# Exploring a nanobody interface with a bacterial methyltransferase

The target is methylphosphotriester-DNA-protein-cysteine S-methyltransferase from Actinomycetes: MNRDDLVRLRRARDRMDREYAEPLDIDALARTALMSPGHFQRSFRAAYGETPYAYLMTRRIERAKALLRRGDLTVTEVCLAVGCTSLGSFSSRFTELVGETPSAYRARPHESGAAIPACVAKRLTRPSRHRIRTAEPDEAP

The starting binder is a nanobody: QLQLVESGGGLVQAGGSMRLSCAASRNVEKYVVGWHRQAPGKQRELVAKILKSLPQYADSVKGRFTISRDNTKNTVYLQMNSLKVEDTAVYYCAAFDPVTGEYYWGQGTQVTVSS

Here is the predicted structure of the unmutated complex.
């Protein structure tokens, strides 16, 4: 595989990283890589060791873990938010990659911002109105 | 930056109906969009939210309130039926971007239910 093909594949991979919640569109990704759909899929697998679909699902599951840890979305909402259309398929893939069901993962305690360092706590308690970020809805702009 | 503008609040008699609108400055199909309310002296609480076509409701409003969306108008609605005095509050529209983790809030609209 030549250097130009690796650069083109990287562009398609970067698009997948940004747009992991969108439906997988092999034709659009191949166009981004300036390749035919068949050449794109073979080249992607040769370069990265997995199919575009498998790569996308891994990105989705990684983001699903983060959303479940927040606790403000249900398992079904997380499934939809990461771009999955089947709760059963989502749950099976999550369990395969994470080692437990999405429901079990959501339900158990996770380390969150409970032990926030003093320097981080100052930034959270002294924001400007334009830079206030919060997970709690009671801090309206 | 996403902007949210609520409308449709006002005074209504108990047992009546009212529809709130939340107009977004751009497409919000990928956001969790919802309504929260704050009664005097109480904490703000979630009333209803919707992600794509999946709605969720607080127990206190199930069967009386319906959340819906019109993506062609970038607008989310809260239809409130069988209103009770206890529903009196300022109602806020909120949007959560699950990709970035950012929240956006409207300024709120007053709903007053008289007996």

Numbering is sequential along each chain, with no antibody scheme applied. However plausible they look, all structures and binding effects here are computed, not measured.

The site mixes charged and nonpolar surfaces. In the binder's CDR1, Lys30 forms a salt bridge with target Glu22, and Val32 touches target Leu73. CDR2 lies against target Asp72, Thr76, Glu77, Leu80 and Ala81, while CDR3 meets target Arg63, Leu67, Arg70, Asp72 and Ala81. Each trial modifies the best design so far, called the incumbent.

## Trial 1: Phe96Leu and Tyr103Arg

Changing phenylalanine 96 to leucine and tyrosine 103 to arginine decreases predicted affinity. Originally, Phe96 rests against target Leu67 and Arg70, and Tyr103 hydrogen-bonds to target Asp72. The variant cannot be placed reliably, so reduced packing and charge repulsion are only possible explanations.

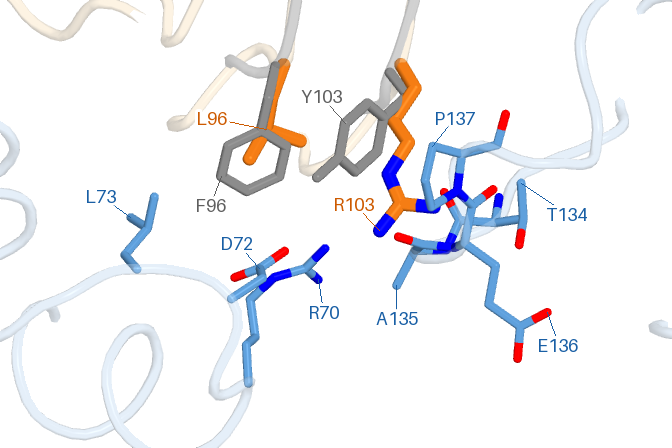
Phe96Leu and Tyr103Arg are overlaid on the earlier pose near target Arg70 and Asp72, with old side chains gray, new ones orange and target residues blue. Only one of the repeated predictions is pictured each time, with dashes for its possible hydrogen bonds; the text goes by what most predictions agree on, which may be fewer bonds.

## Trial 2: Leu51Phe and Tyr103Phe

With leucine 51 to phenylalanine and tyrosine 103 to phenylalanine, the modelled interface deteriorates sharply. A ring may crowd Leu51's place against target Glu77, Leu80 and Ala81, while Phe103 lacks a hydroxyl to offer target Asp72. No dependable pose emerges, and neither substitution can be singled out.

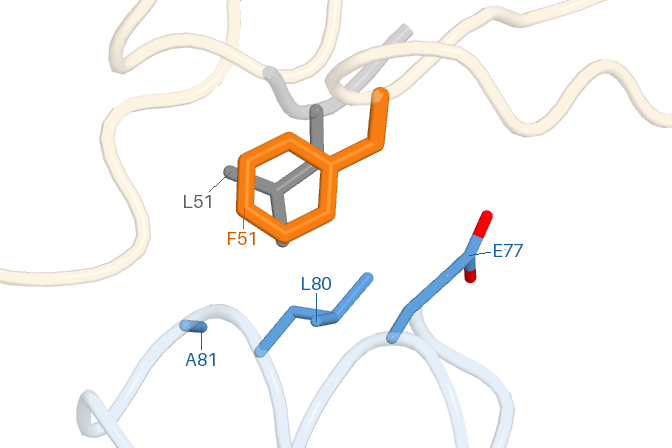
Leu51Phe is shown with target Glu77, Leu80 and Ala81.

## Trial 3: Leu54Arg and Gly101Gln

Predicted affinity decreases greatly on changing leucine 54 to arginine and glycine 101 to glutamine. Leu54 covers target Thr76, Glu77 and Leu80, whereas Gly101 only grazes target Arg63 and Arg70. Losing the leucine's nonpolar packing could matter, but the new contacts are uncertain.

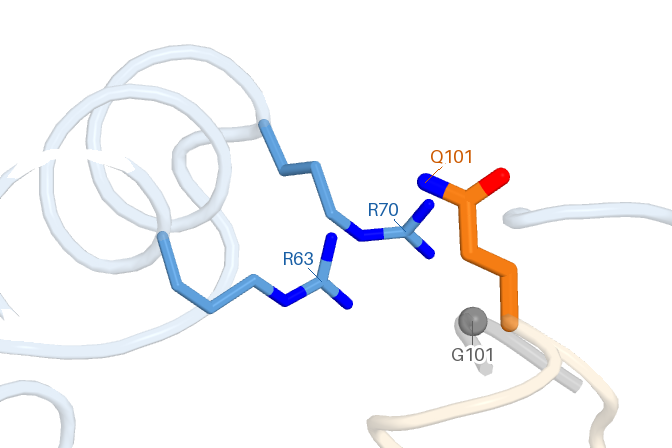
Gly101Gln is laid onto the earlier pose beside target Arg63 and Arg70.

## Trial 4: Pro98Gln and Tyr103Glu

This trial pairs proline 98 to glutamine with tyrosine 103 to glutamate, and the modelled interface deteriorates severely. Pro98 contacts target Leu67 and Ala81, and its backbone hydrogen-bonds to target Arg63. Replacing it may loosen the loop, just as the tyrosine that bonds to target Asp72 is removed. The variant has no trustworthy pose.

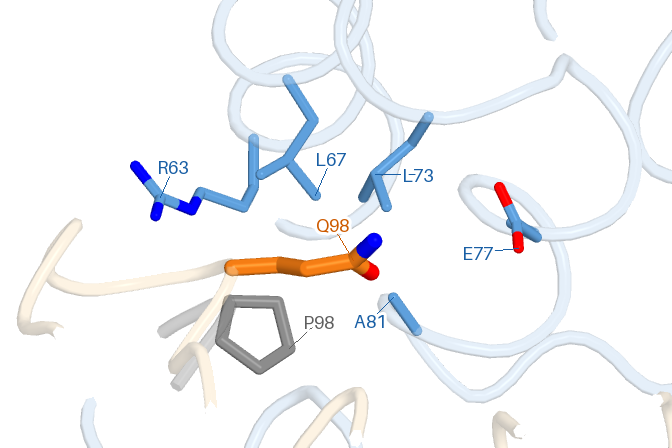
Pro98Gln is superimposed on the earlier pose near target Arg63, Leu67 and Ala81.

## Trial 5: Gln56Leu

Substituting glutamine 56 to leucine decreases predicted affinity. Gln56 lies against target Glu77, and a polar amide probably suits that charged neighbor better than a hydrocarbon does. Where the leucine would sit is unclear.

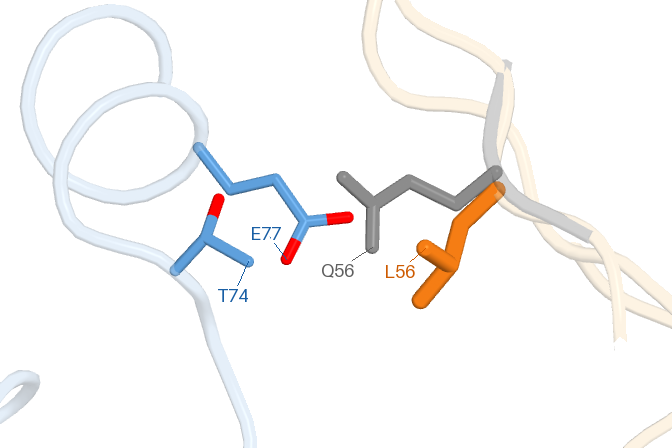
Gln56Leu appears on the earlier pose with target Thr74 and Glu77.

## Trial 6: Val99Arg and Tyr103Glu

Together, valine 99 to arginine and tyrosine 103 to glutamate increase predicted affinity. As the binder shifts, position 99 trades a backbone hydrogen bond to target Arg63 for packing against target Tyr20. Position 103 leaves target Asp72 for target Ala118, and binder Leu54 loses target Thr76. The new contacts may outweigh the old, though neither substitution earns the credit alone. Both are carried forward.

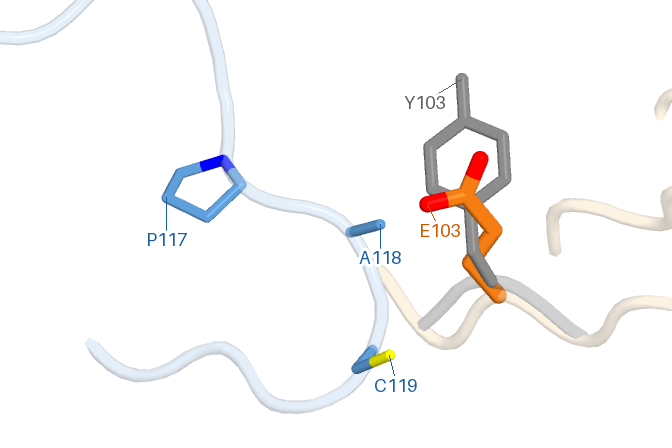
Tyr103Glu is shown near target Pro117, Ala118 and Cys119, with the old binder laid onto the new pose.

## Trial 7: Gly101Glu

The modelled interface improves with glycine 101 to glutamate. Where glycine hardly reaches target Arg63, glutamate forms salt bridges with target Arg63 and Arg70 and touches target Ile132. The pose adjusts, so binder Glu103 also pairs with target Arg70, and binder Leu54 regains target Thr76. Charge complementarity is the likely benefit, and Glu101 joins the incumbent.

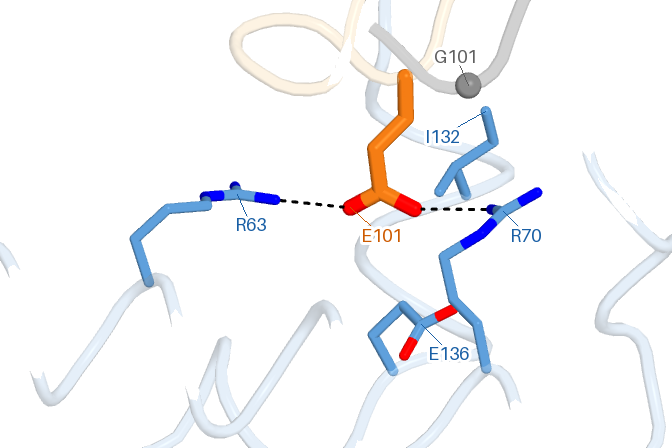
Gly101Glu is shown among target Arg63, Arg70 and Ile132.

## Trial 8: Leu54His and Glu103Arg

Changing leucine 54 to histidine and glutamate 103 to arginine decreases predicted affinity steeply. Histidine is more polar than the leucine lying on target Thr76, Glu77 and Leu80, and arginine reverses the charge that pairs with target Arg70. Either could explain why no reliable pose is found.

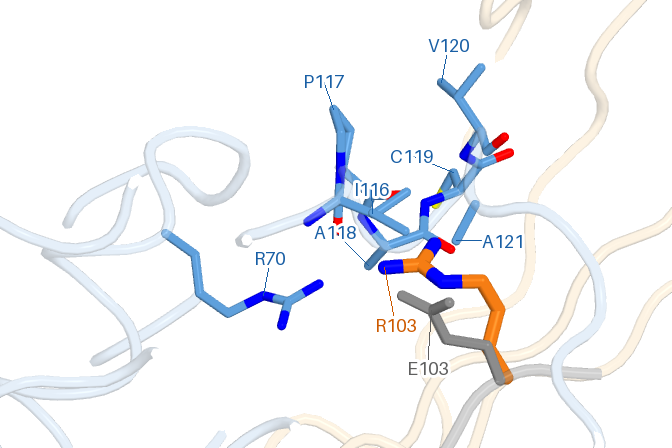
Glu103Arg is overlaid on the earlier pose near target Arg70, Pro117 and Ala118.

## Trial 9: Lys49Val

With lysine 49 to valine, the modelled interface deteriorates greatly. Lys49 hydrogen-bonds to the backbone of target Asp72 and forms a salt bridge with target Glu77. The variant's placement is uncertain, but a short, nonpolar side chain can supply neither interaction.

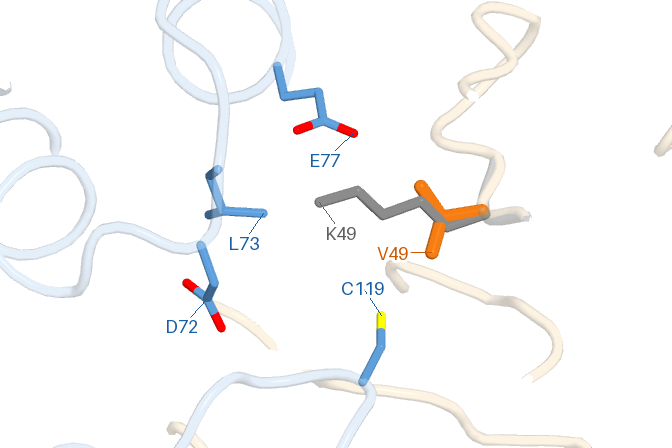
Lys49Val is laid onto the earlier pose beside target Asp72 and Glu77.

## Trial 10: Phe96Tyr

Phenylalanine 96 to tyrosine brings a large decrease in predicted affinity. Packing against target Leu67 and Arg70 gives way to a hydrogen bond with that arginine. The binder moves, and its Glu103 loses the salt bridge to target Arg70. The added hydroxyl apparently costs more than its bond repays.

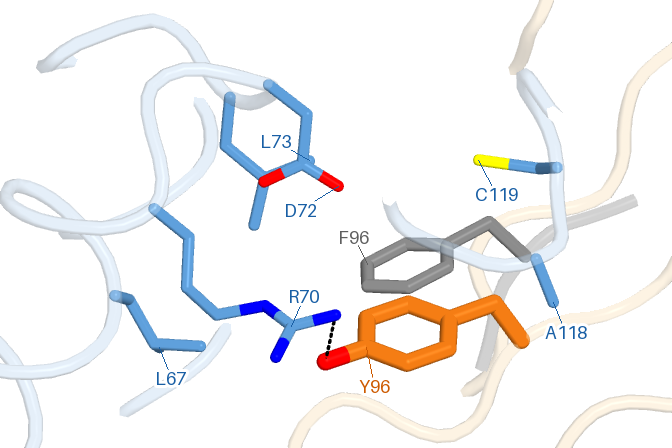
Phe96Tyr is shown with target Leu67, Arg70 and Asp72.

## Trial 11: Val32Lys

The modelled interface deteriorates markedly after changing valine 32 to lysine. In the incumbent, Val32 only brushes target Leu73, which does little to explain so large an effect. There may be no room for a long, charged side chain, but no firm pose confirms this.

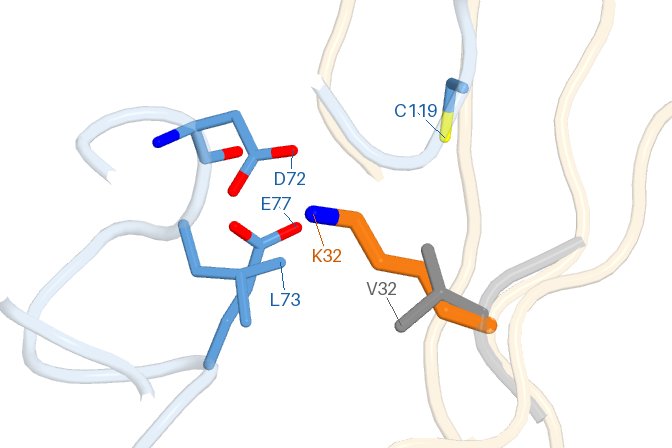
Val32Lys is superimposed on the earlier pose near target Asp72, Leu73 and Glu77.

## Trial 12: Arg99Ile

Changing arginine 99 to isoleucine increases predicted affinity. Arg99 by now makes only glancing contact with target Tyr20 and Arg63, whereas isoleucine settles against target Tyr20 and Ala21. The pose shifts, breaking the salt bridges from binder Lys30 to target Glu22 and from binder Glu103 to target Arg70. Better nonpolar packing seems to compensate, and Ile99 is kept.

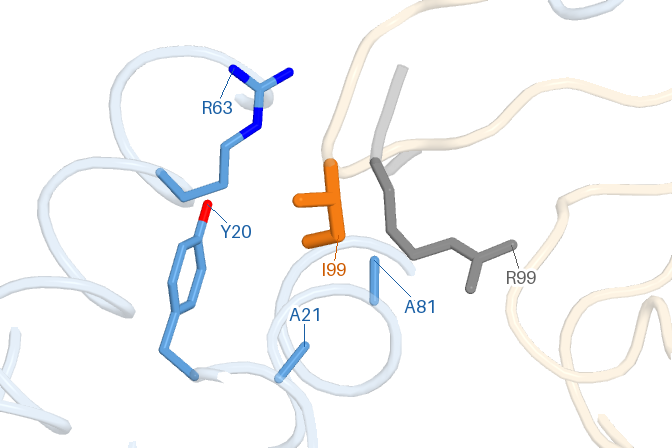
Arg99Ile is shown beside target Tyr20, Ala21 and Arg63.

## Trial 13: Phe96Leu and Glu103Arg

Predicted affinity decreases sharply when phenylalanine 96 to leucine accompanies glutamate 103 to arginine. Phe96 now nestles among target Leu67, Arg70, Pro117, Cys119 and Val120. Glu103 touches target Pro117 and hydrogen-bonds to the backbone of target Ala118. Both sets of contacts may suffer, though the variant's pose is unresolved.

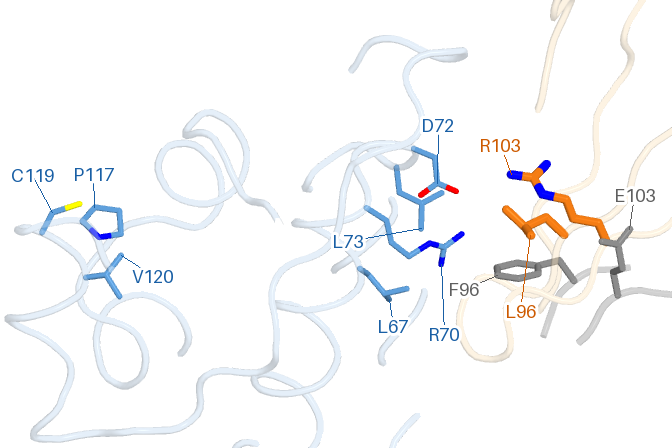
Phe96Leu and Glu103Arg are shown with target Leu67, Arg70, Pro117 and Cys119.

## Trial 14: Ile99Val and Glu101Ala

Combining isoleucine 99 to valine with glutamate 101 to alanine makes the modelled interface deteriorate severely. In a shifted pose, valine keeps its packing with target Tyr20 but not Ala21. Alanine loses the salt bridges to target Arg63 and Arg70. Either loss could contribute.

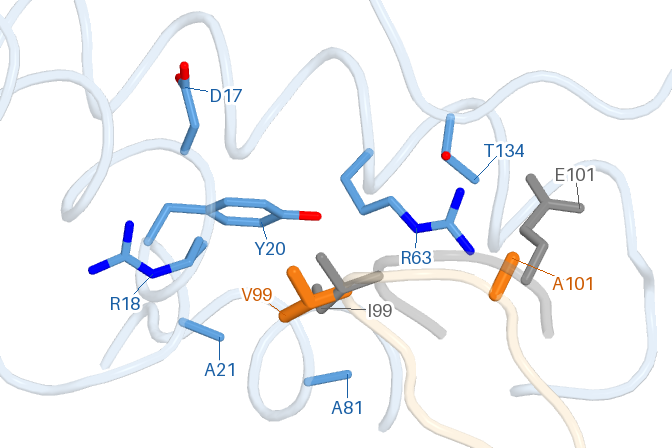
Ile99Val and Glu101Ala appear near target Tyr20, Ala21 and Arg63.

## Trial 15: Lys49Asn

Lysine 49 to asparagine greatly decreases predicted affinity. The lysine's bonds to target Asp72 and Glu77 disappear, and asparagine scarcely reaches the latter. Binder Gln56 gains a hydrogen bond to target Glu77 as the pose moves, evidently too little to compensate. Taken with the valine result, this suggests that position 49 needs length and positive charge.

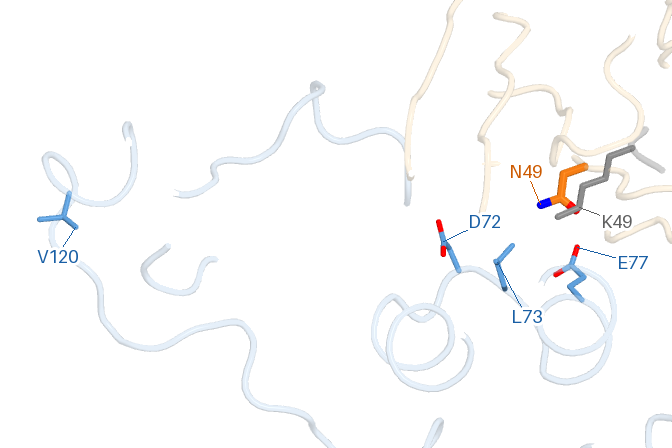
Lys49Asn is shown with target Asp72, Leu73 and Glu77.

## Trial 16: Glu101Leu

On changing glutamate 101 to leucine, the modelled interface deteriorates steeply. Leucine still lies against target Arg63 but cannot form salt bridges with it or target Arg70. The shifted binder also loses Pro98's backbone bond to target Arg63, although its Lys30 again pairs with target Glu22. Bulk alone seems a poor replacement for negative charge.

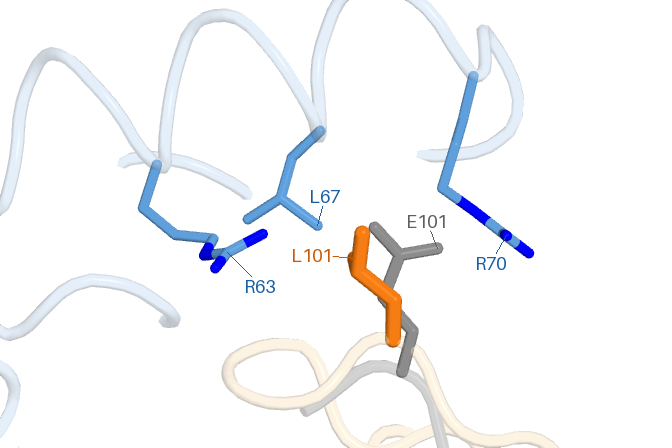
Glu101Leu is shown beside target Arg63, Leu67 and Arg70.

## Trial 17: Glu103Arg

On its own, glutamate 103 to arginine causes a large decrease in predicted affinity. Glutamate lies against target Pro117 and can accept a hydrogen bond from the backbone of target Ala118. Arginine's side chain cannot, and target Arg70 may repel it. The pose is uncertain, but this substitution could alone account for the loss in trial 13.

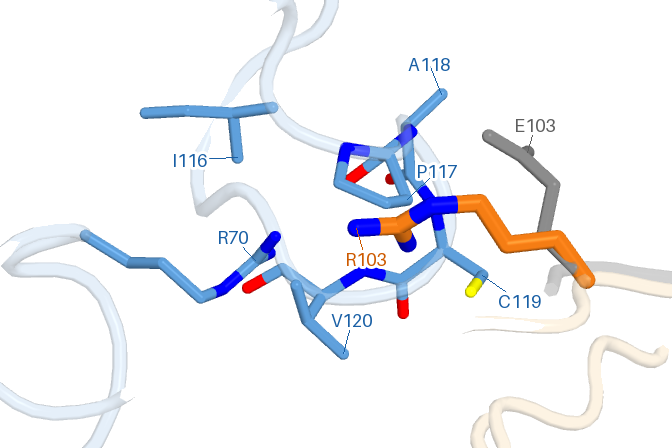
Glu103Arg is laid onto the earlier pose near target Arg70, Pro117 and Ala118.

## Trial 18: Ile99Val

Predicted affinity decreases with isoleucine 99 to valine. The pose shifts, and packing against target Tyr20 and Ala21 fades to marginal contact with those residues and target Arg63 and Ala81. Isoleucine's extra carbon probably supplies useful reach. The loss is milder than in trial 14, suggesting that removing binder Glu101 adds to the damage there.

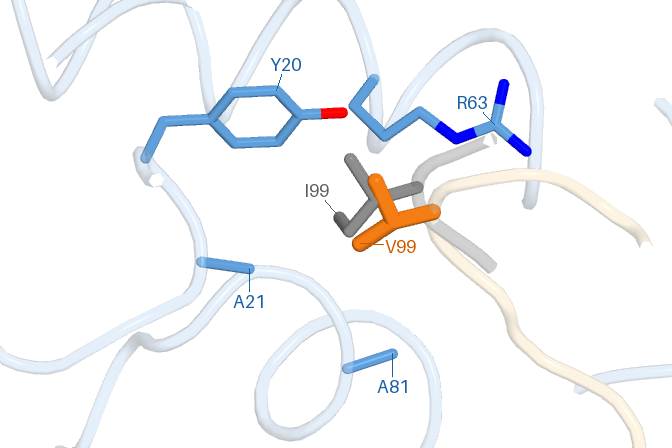
Ile99Val is shown with target Tyr20, Ala21, Arg63 and Ala81.

## The resulting design

The best design comes from trial 12: QLQLVESGGGLVQAGGSMRLSCAASRNVEKYVVGWHRQAPGKQRELVAKILKSLPQYADSVKGRFTISRDNTKNTVYLQMNSLKVEDTAVYYCAAFDPITEEEYWGQGTQVTVSS

It carries valine 99 to isoleucine, glycine 101 to glutamate and tyrosine 103 to glutamate, all in CDR3. Its interface is confidently modelled, and its predicted affinity is far above that of the start.

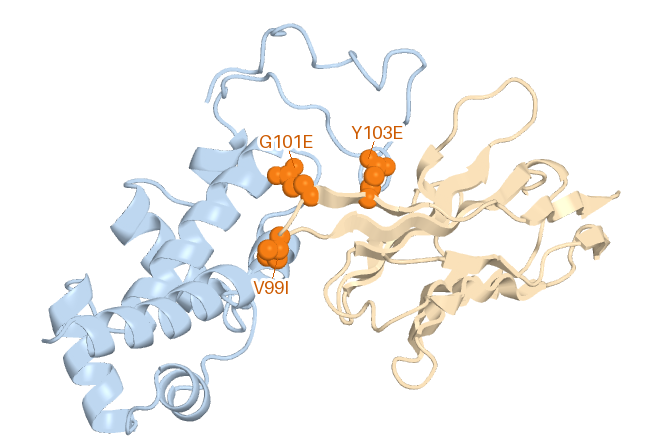
The whole complex is shown with the target pale blue, the binder pale orange and the side chains of Val99Ile, Gly101Glu and Tyr103Glu as orange spheres.

## What this target wants from a binder

The predictions favor charge matched to each patch. Glutamate at binder position 101 pairs with target Arg63 and Arg70, glutamate at 103 meets the backbone of target Ala118, and lysine at 49 reaches target Glu77 and the Asp72 backbone.

They also favor closely fitted nonpolar side chains: phenylalanine at binder position 96, between target Leu67 and the Pro117 loop, and isoleucine at 99, against target Tyr20 and Ala21. Binder Leu51, Leu54 and Pro98 look worth keeping, though each is changed only alongside another substitution. The binder's framework residues His36, Arg44, Leu46 and Trp105 contact the target's Ala118 to Leu124 stretch, but their importance is untested.

In the binder, the modelling argues against neutralizing 49 or 101, placing positive charge at 32 or 103, adding a hydroxyl at 96, shortening the isoleucine at 99, or replacing polar Gln56 with leucine.